# Side-chain requirements of a nanobody directed at a lipoyl-binding domain

The target was a lipoyl-binding domain-containing protein from Lactobacillales, with the sequence: MQKEVLFPKLSEKIENGVVISLRKEIGEEIHKGEVLYEVETDKAVHEIESTDCGTVLEFKVEEGDTVTVGDVIGTIDEDGVDKNGCKN

The starting binder was a nanobody (VHH) of 116 residues: EVQLVESGGGLVQAGGSLRLFCAASGFAVSENNMAWLRQAPGKRREWVALILADGKTFYADSVKDRFTISRDNAKNTVSLQMNSLKPEDTAIYFCARAKSKSFRLWGQGTQVTVSS

The two are predicted to dock like this:
């Protein structure tokens, strides 16, 4: 099952941020709790963790891009991931 | 020199089939993650199919069960078999290497036009 990764609402006052790093590569597996990307807001850098296991299929943003709550960051595929290996 | 050359495009009636080919030079397709992307008029380029170096394949939901990506390591080519074609599949199709966080290398593309 493919799942879009959306930029979440981090707080009531945060509507956007700048992508400062993407921590995975296309084709790489990500596990629950691993940091997928980092976003800088006017107050801090936020490490955004994956809530699911999967394979990164694409990123729809680049490092340096401004993102707004609800923007698609990328896509992961939850199929084909070893569920026993979902934890590191 | 690193190159990707797409071929096999053309005009086909809805419900028909077409097979695209991508010839790679300067690197081994077997050692890389390879992809097909497409761009329809007035739309962003979108990912269609991905084949990882280890052989796993992934497809965009819009083409799942209709398209098949494969590779021939001896010929250093990647193919896209497209079945049950629809007018919305009309696009320029690009072969690409997925490297790092993006699709960094693609060829000039091959036009696929699906008539109703």
């Amino acid at each position: 099952m493919q799942k879009e990764v959306l930029f979440p609402k981090l707080s009531e006052k945060i509507e956007n941020g700048v992508v400062i790093s993407l921590r995975k590569e296309i084709g790489e597996e990500i596990h629950k709790g691993e940091v997928l990307y980092e976003v800088e807001t006017d107050k801090a850098v936020h490490e955004i963790e994956s809530t699911d296991c999967g394979t990164v299929l694409e990123f729809k943003v680049e490092e340096g891009d401004t993102v707004t709550v609800g923007d698609v960051i990328g896509t992961i595929d939850e199929d084909g991931v070893d569920k026993n290996g979902c934890k590191n | 020199e690193v190159q990707l050359v797409e071929s096999g495009g053309g005009l086909v009636q809805a419900g028909g089939s077409l097979r695209l080919f991508c010839a790679a030079s300067g690197f081994a397709v077997s050692e890389n993650n390879m992809a097909w992307l497409r761009q329809a008029p007035g739309k962003r380029r979108e990912w269609v199919a991905l084949i990882l170096a280890d052989g796993k394949t992934f497809y965009a939901d819009s083409v799942k069960d209709r398209f098949t990506i494969s590779r021939d390591n001896a010929k250093n080519t990647v193919s896209l078999q497209m079945n049950s074609l629809k007018p919305e599949d009309t696009a320029i199709y690009f072969c690409a290497r997925a490297k790092s966080k993006s699709f960094r290398l693609w060829g000039q593309g091959t036009q696929v036009t699906v008539s109703s």

The site combined target strand residues, including Gln2, Leu22, Thr55 to Phe59 and Asp77, with a loop bearing Ile26. In the starting model, the nanobody's third complementarity-determining region (CDR3) gathered around target Ile26, while CDR2 and framework Trp47 covered the surface near target Leu57. Binder Lys56 formed a salt bridge with target Glu29. Residues are numbered sequentially along each chain, without an antibody numbering scheme.

All structures and binding effects described here were computed and, however reasonable, remain unmeasured predictions. Each mutant was made from the best design so far, the incumbent, and compared with it.

## The surfaces around target Ile26 and Leu57

Phe103→Ile, in CDR3, ranked lower than the starting design. The phenylalanine had rested against target Ile26 and Glu58, and the mutant could not be placed on the target with confidence. A branched aliphatic group was probably a poor substitute for the broad face of the ring.

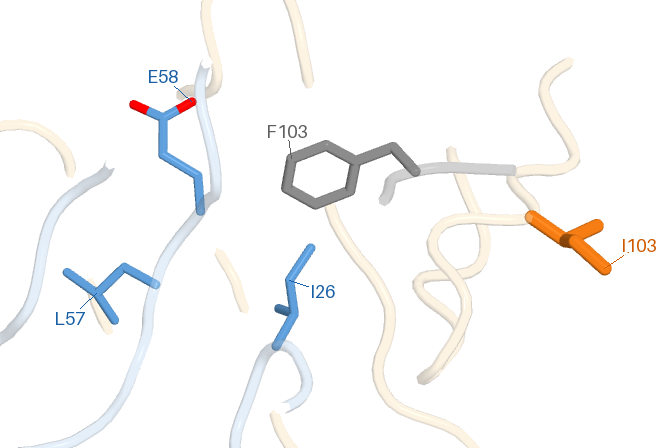
Phe103→Ile laid onto the earlier design's pose, with the old side chain in gray, the new one in orange and target Ile26, Leu57 and Glu58 in blue. Each close-up shows one of several predicted models, with close polar atoms joined by dashes; only those that persist from model to model count as bonds in the text.

Ala98→Leu, also in CDR3, gave a predicted loss. The alanine methyl group had lain against target Ile26. No reliable arrangement emerged for the leucine mutant, so crowding by the larger side chain could only be inferred.

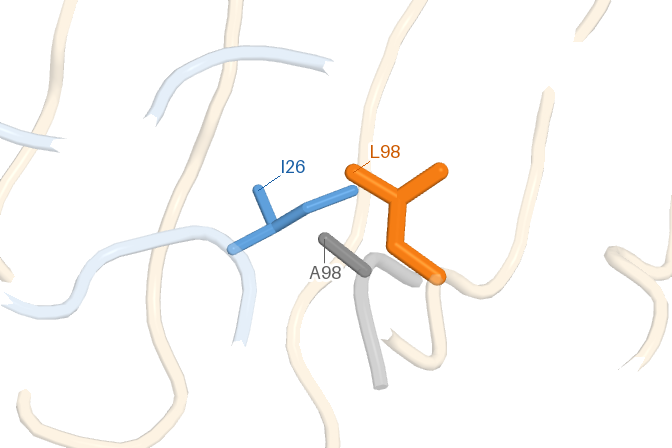
Ala98→Leu beside target Ile26.

Phe58→Met, in CDR2, underperformed in silico. The original ring had spanned target Thr55, Leu57 and Asp77, whereas the mutant's position on the target was uncertain. Methionine is hydrophobic but flexible, and may have covered these strand residues less well than a rigid, flat ring.

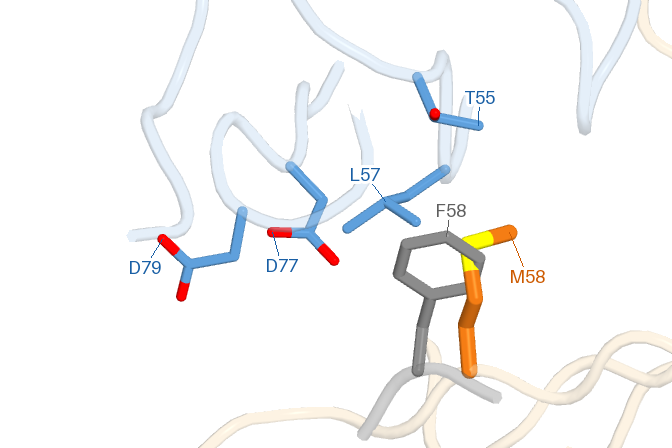
Phe58→Met with target Thr55, Leu57, Asp77 and Asp79.

Phe103→Val produced a poorer predicted binder. As with isoleucine, no dependable model of the complex resulted. Valine is shorter still, and presumably could not reproduce the ring's contact with target Ile26 and Glu58.

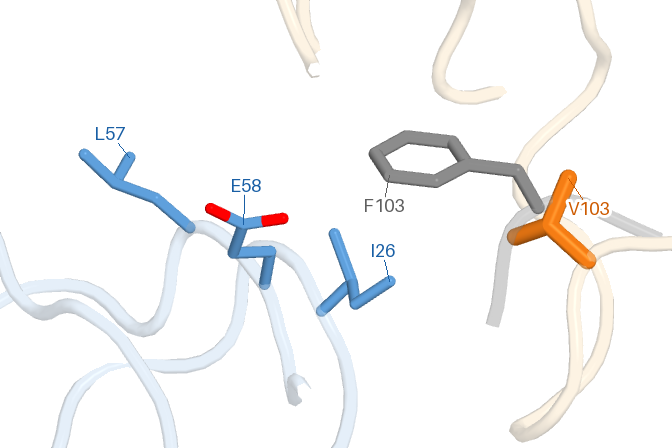
Phe103→Val laid onto the earlier design's pose, near target Ile26, Leu57 and Glu58.

## The target backbone from Leu22 to Gly27 and the neighbouring CDRs

Asn33→Val, in CDR1, was predicted to be harmless but no improvement, so the starting design remained the incumbent. The asparagine's hydrogen bond to the backbone of target Ile26 gave way to a glancing contact, while binder Leu50 gained packing against target Leu57. Either the bond contributed little or the new packing offset its loss.

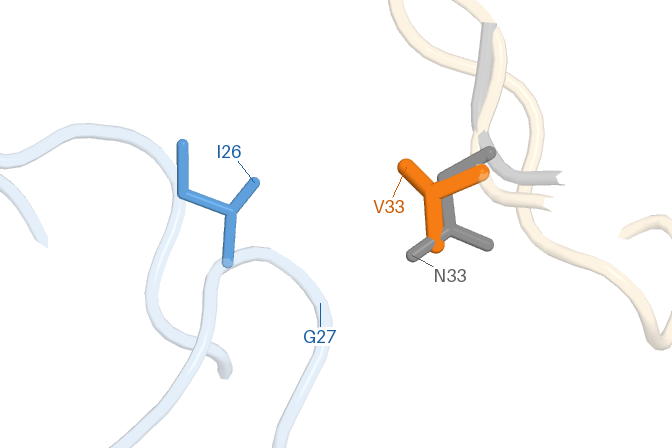
Asn33→Val beside target Ile26 and Gly27.

Lys101→His, in CDR3, brought a predicted gain and was carried forward. Lysine had hydrogen-bonded to the backbone of target Leu22 and lain against Leu22 and Phe59. Histidine preserved these interactions and also bonded to the backbone of target Lys24. Its compact ring offers both polar nitrogens and a flat packing surface, which plausibly suited a place where exposed backbone adjoined hydrophobic side chains.

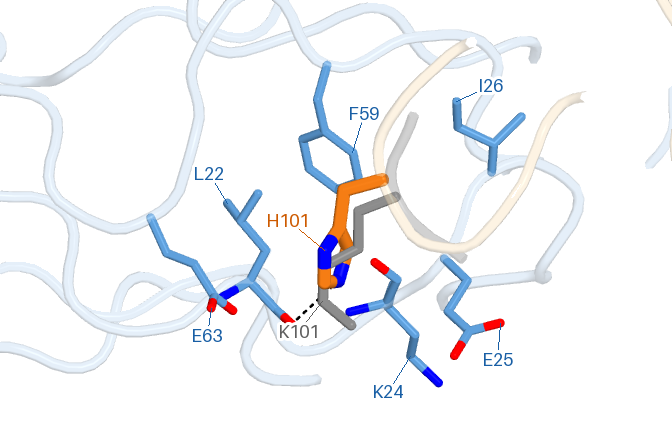
Lys101→His among target Leu22, Lys24, Glu25, Ile26, Phe59 and Glu63.

Ala98→Gly ranked far lower than the new incumbent. It removed the methyl group that met target Ile26, and the complex no longer had a well-defined geometry. Glycine may also have loosened CDR3. Taken with the leucine result, this suggested a space that needed filling but had room for only a small side chain.

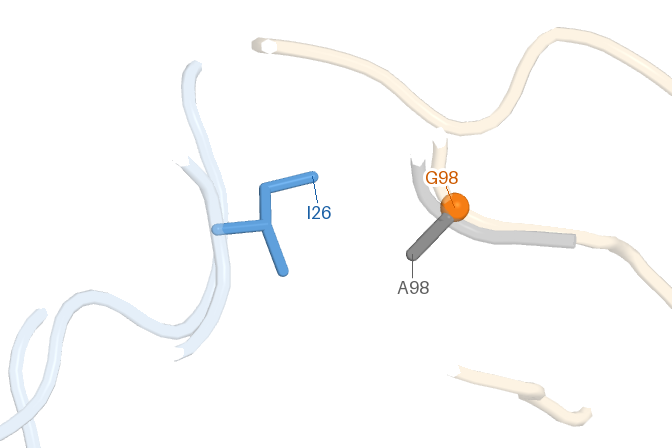
Ala98→Gly beside target Ile26.

Asn33→His outperformed the incumbent in silico and replaced it. The hydrogen bond to the backbone of target Ile26 was lost, and histidine only brushed Ile26 and Gly27, so the contacts did not explain the gain. Like valine, however, histidine indicated that the original bond was dispensable.

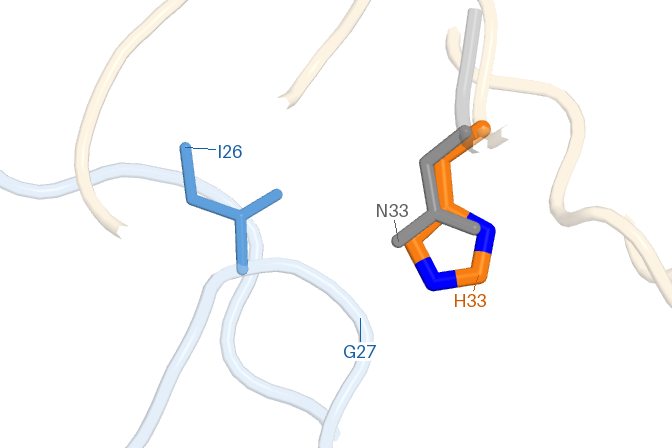
Asn33→His beside target Ile26 and Gly27.

## The CDR1 periphery and the CDR2 face

Ala28→Thr left the ranking essentially unchanged and was not retained. Neither side chain at this CDR1 position made a lasting contact with the target, so the added hydroxyl and methyl groups apparently had nothing there to engage.

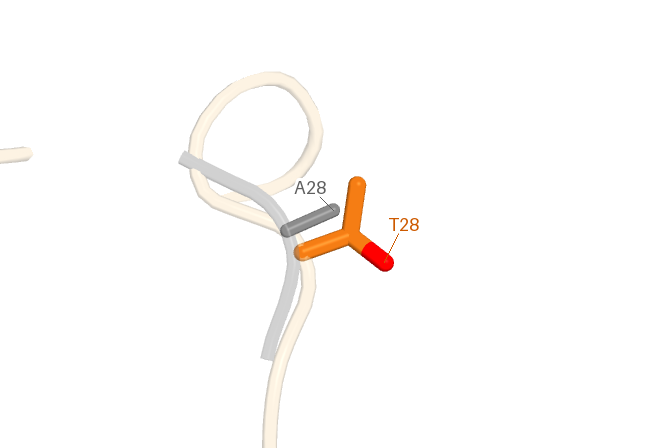
Ala28→Thr, with no target residue close enough to be drawn.

Leu50→Val + Phe58→Tyr, both in CDR2, caused a large predicted loss. In the incumbent, Leu50 had only grazed target Ile26 and Leu57, while Phe58 lay across target Thr55, Leu57, Asp77 and Gly80. The mutant could not be positioned reliably. A tyrosine hydroxyl might have fitted badly near target Asp77, or valine might have given neighbouring binder residues less support, but neither replacement was tested alone.

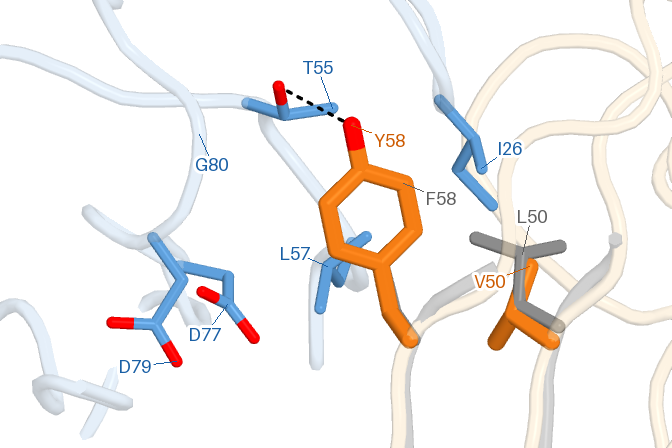
Leu50→Val + Phe58→Tyr with target Ile26, Thr55, Leu57, Asp77, Asp79 and Gly80.

Glu31→Ser, in CDR1, was neutral in silico, and the incumbent stood. Neither glutamate nor serine engaged the target consistently, which probably explained why removing the charge mattered so little.

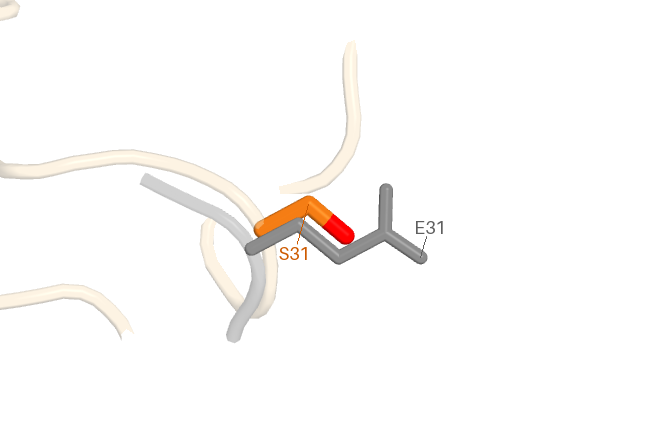
Glu31→Ser, with no target residue within drawing distance.

## CDR3 at the target strand, and the flanking binder loops

Lys99→Glu + Phe103→Tyr, both in CDR3, ranked far higher, and the pair was carried forward. Lys99 had made no stable target contact, and Glu99 only skimmed target Ile26. Tyr103 kept the ring's packing against target Ile26 and Glu58 and added a hydrogen bond to the backbone of target Leu57. Elsewhere, binder Ser100 gained contact with target Glu25, and binder Phe58 lost contact with target Gly80.

The new hydrogen bond was an attractive explanation, since it could anchor a ring that was already well placed. The charge reversal at position 99 might also have contributed, however, and the gain could be assigned only to the pair.

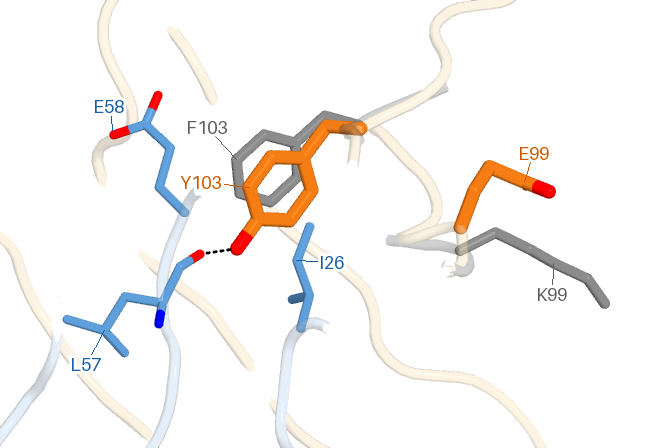
Lys99→Glu + Phe103→Tyr with target Ile26, Leu57 and Glu58.

Tyr103→Ile was predicted to be very harmful. Isoleucine retained only a marginal contact with target Ile26, giving up both the packing on Glu58 and the bond to the Leu57 backbone. Because binder Glu99 was still present, this mutant showed that the incumbent's standing depended on position 103, although it did not separate the ring's role from the hydroxyl's.

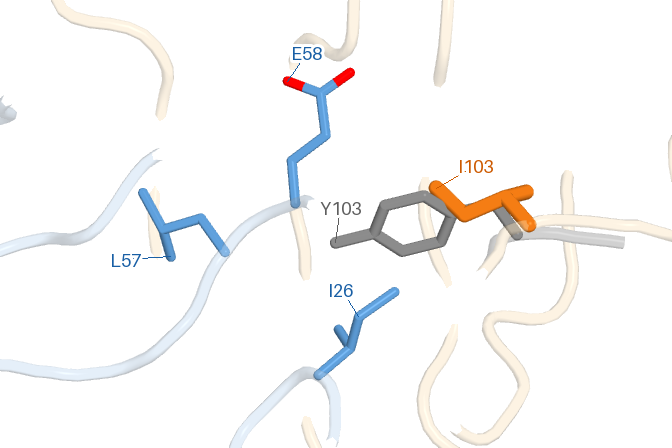
Tyr103→Ile with target Ile26, Leu57 and Glu58.

Asp54→Asn, in CDR2, ranked about level with the incumbent and was set aside. The replacement removed a negative charge while preserving the side chain's shape, at a position that had no persistent target contact before or after.

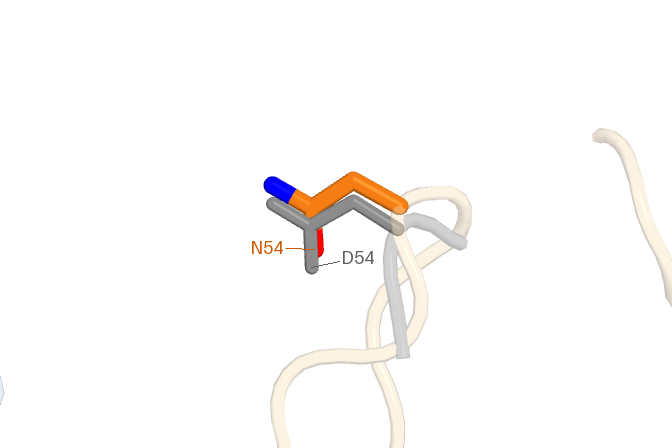
Asp54→Asn, with no target residue near enough to be shown.

Glu31→Ser, now tried in the design carrying Glu99 and Tyr103, again made no appreciable predicted difference. Both side chains still lacked a steady partner on the target, so the changes in CDR3 had apparently not drawn this CDR1 position into the interface.

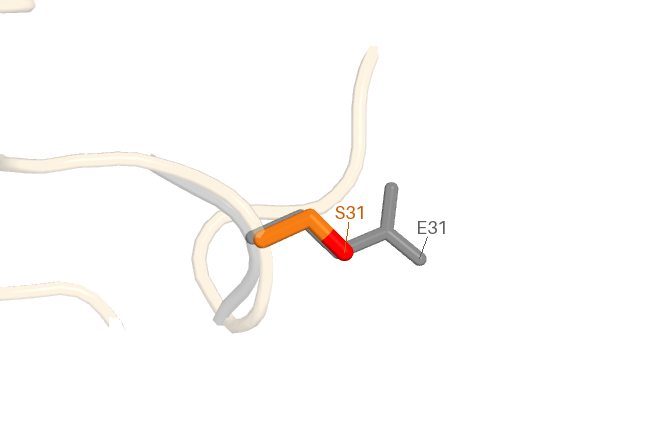
Glu31→Ser, with no target residue lying close enough to appear.

Tyr103→Trp yielded a much poorer predicted binder. Tryptophan still pressed against target Ile26, but lost the Glu58 contact and the hydrogen bond to the Leu57 backbone. Aromatic character alone was therefore insufficient. The variants at this position together suggested that a single six-membered ring fitted best, with tyrosine placing a hydrogen-bonding group where the bulkier indole could not.

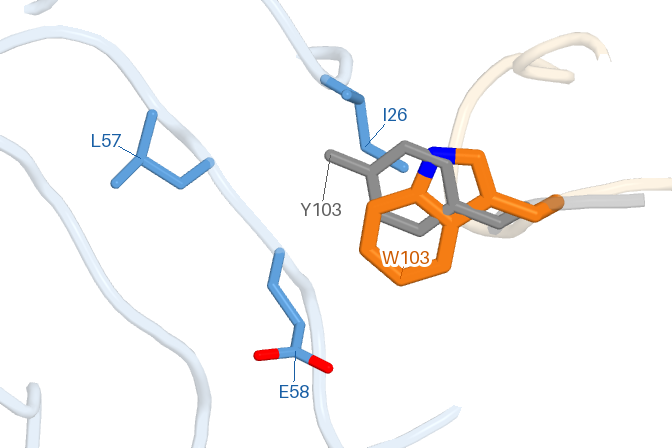
Tyr103→Trp with target Ile26, Leu57 and Glu58.

## The CDR2 and framework edge at target Gln2

Tyr59→Glu, in CDR2, was predicted to be helpful and was kept. Tyr59 had formed a backbone hydrogen bond to target Gln2 in the starting design, but made only slight contact with it in the incumbent. With glutamate that bond returned, and binder framework residue Asp61 gained a hydrogen bond to the backbone of Gln2. Since Glu59 bonded through its main chain, the benefit probably arose from how this segment settled against the target, and no salt bridge to the new carboxylate was seen.

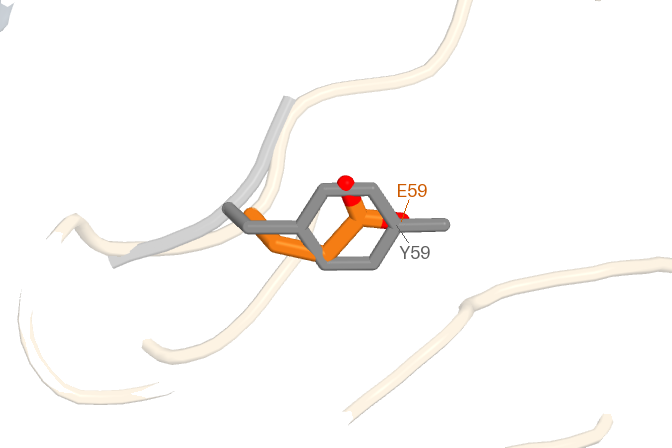
Tyr59→Glu, with no target residue close enough to be drawn.

## The interface as a whole

The best design combined Asn33→His + Tyr59→Glu + Lys99→Glu + Lys101→His + Phe103→Tyr. It ranked far higher than the starting nanobody, and its interface was predicted with confidence.

Its sequence was: EVQLVESGGGLVQAGGSLRLFCAASGFAVSENHMAWLRQAPGKRREWVALILADGKTFEADSVKDRFTISRDNAKNTVSLQMNSLKPEDTAIYFCARAESHSYRLWGQGTQVTVSS

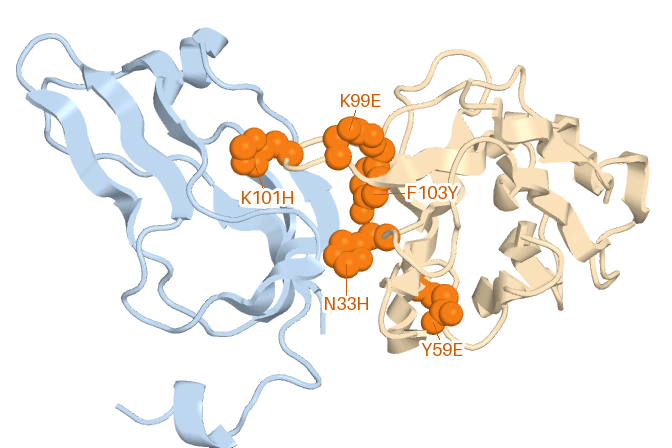
The whole final complex, with the target in pale blue, the binder in pale orange and the side chains that differ from the start as orange spheres.

The predictions favored a CDR3 that packed closely around target Ile26 while hydrogen-bonding to the nearby target backbone. Binder Ala98 supplied a small hydrophobic contact, and Ser100 paired its main chain with that of Ile26. Histidine was preferred at binder position 101, where it bonded to the backbone of target Leu22 and Lys24 and lay against Leu22 and Phe59. Tyrosine was preferred at 103, with its ring on target Ile26 and Glu58 and a bond to the Leu57 backbone.

On the adjoining strands, binder Phe58 covered target Thr55, Leu57 and Asp77, and binder Trp47, which was never varied, rested on target Gln2 and Leu57. Binder Glu59 and Asp61 held Gln2 through hydrogen bonds involving the main chain. Binder Lys56, also untested, ended up bonded to the backbone of target Gly80 in place of its initial salt bridge. Histidine was favored at binder position 33 for reasons the contacts left unclear, while the replacements tried at 28, 31 and 54 made little difference.

The predictions disfavored glycine or leucine at binder position 98, branched aliphatic residues or tryptophan at 103, methionine at 58, and the combination of Val50 with Tyr58. Overall, they favored keeping the closely fitted Ala98 and Phe58, and choosing polar rings at 101 and 103 that reached the target backbone without sacrificing packing.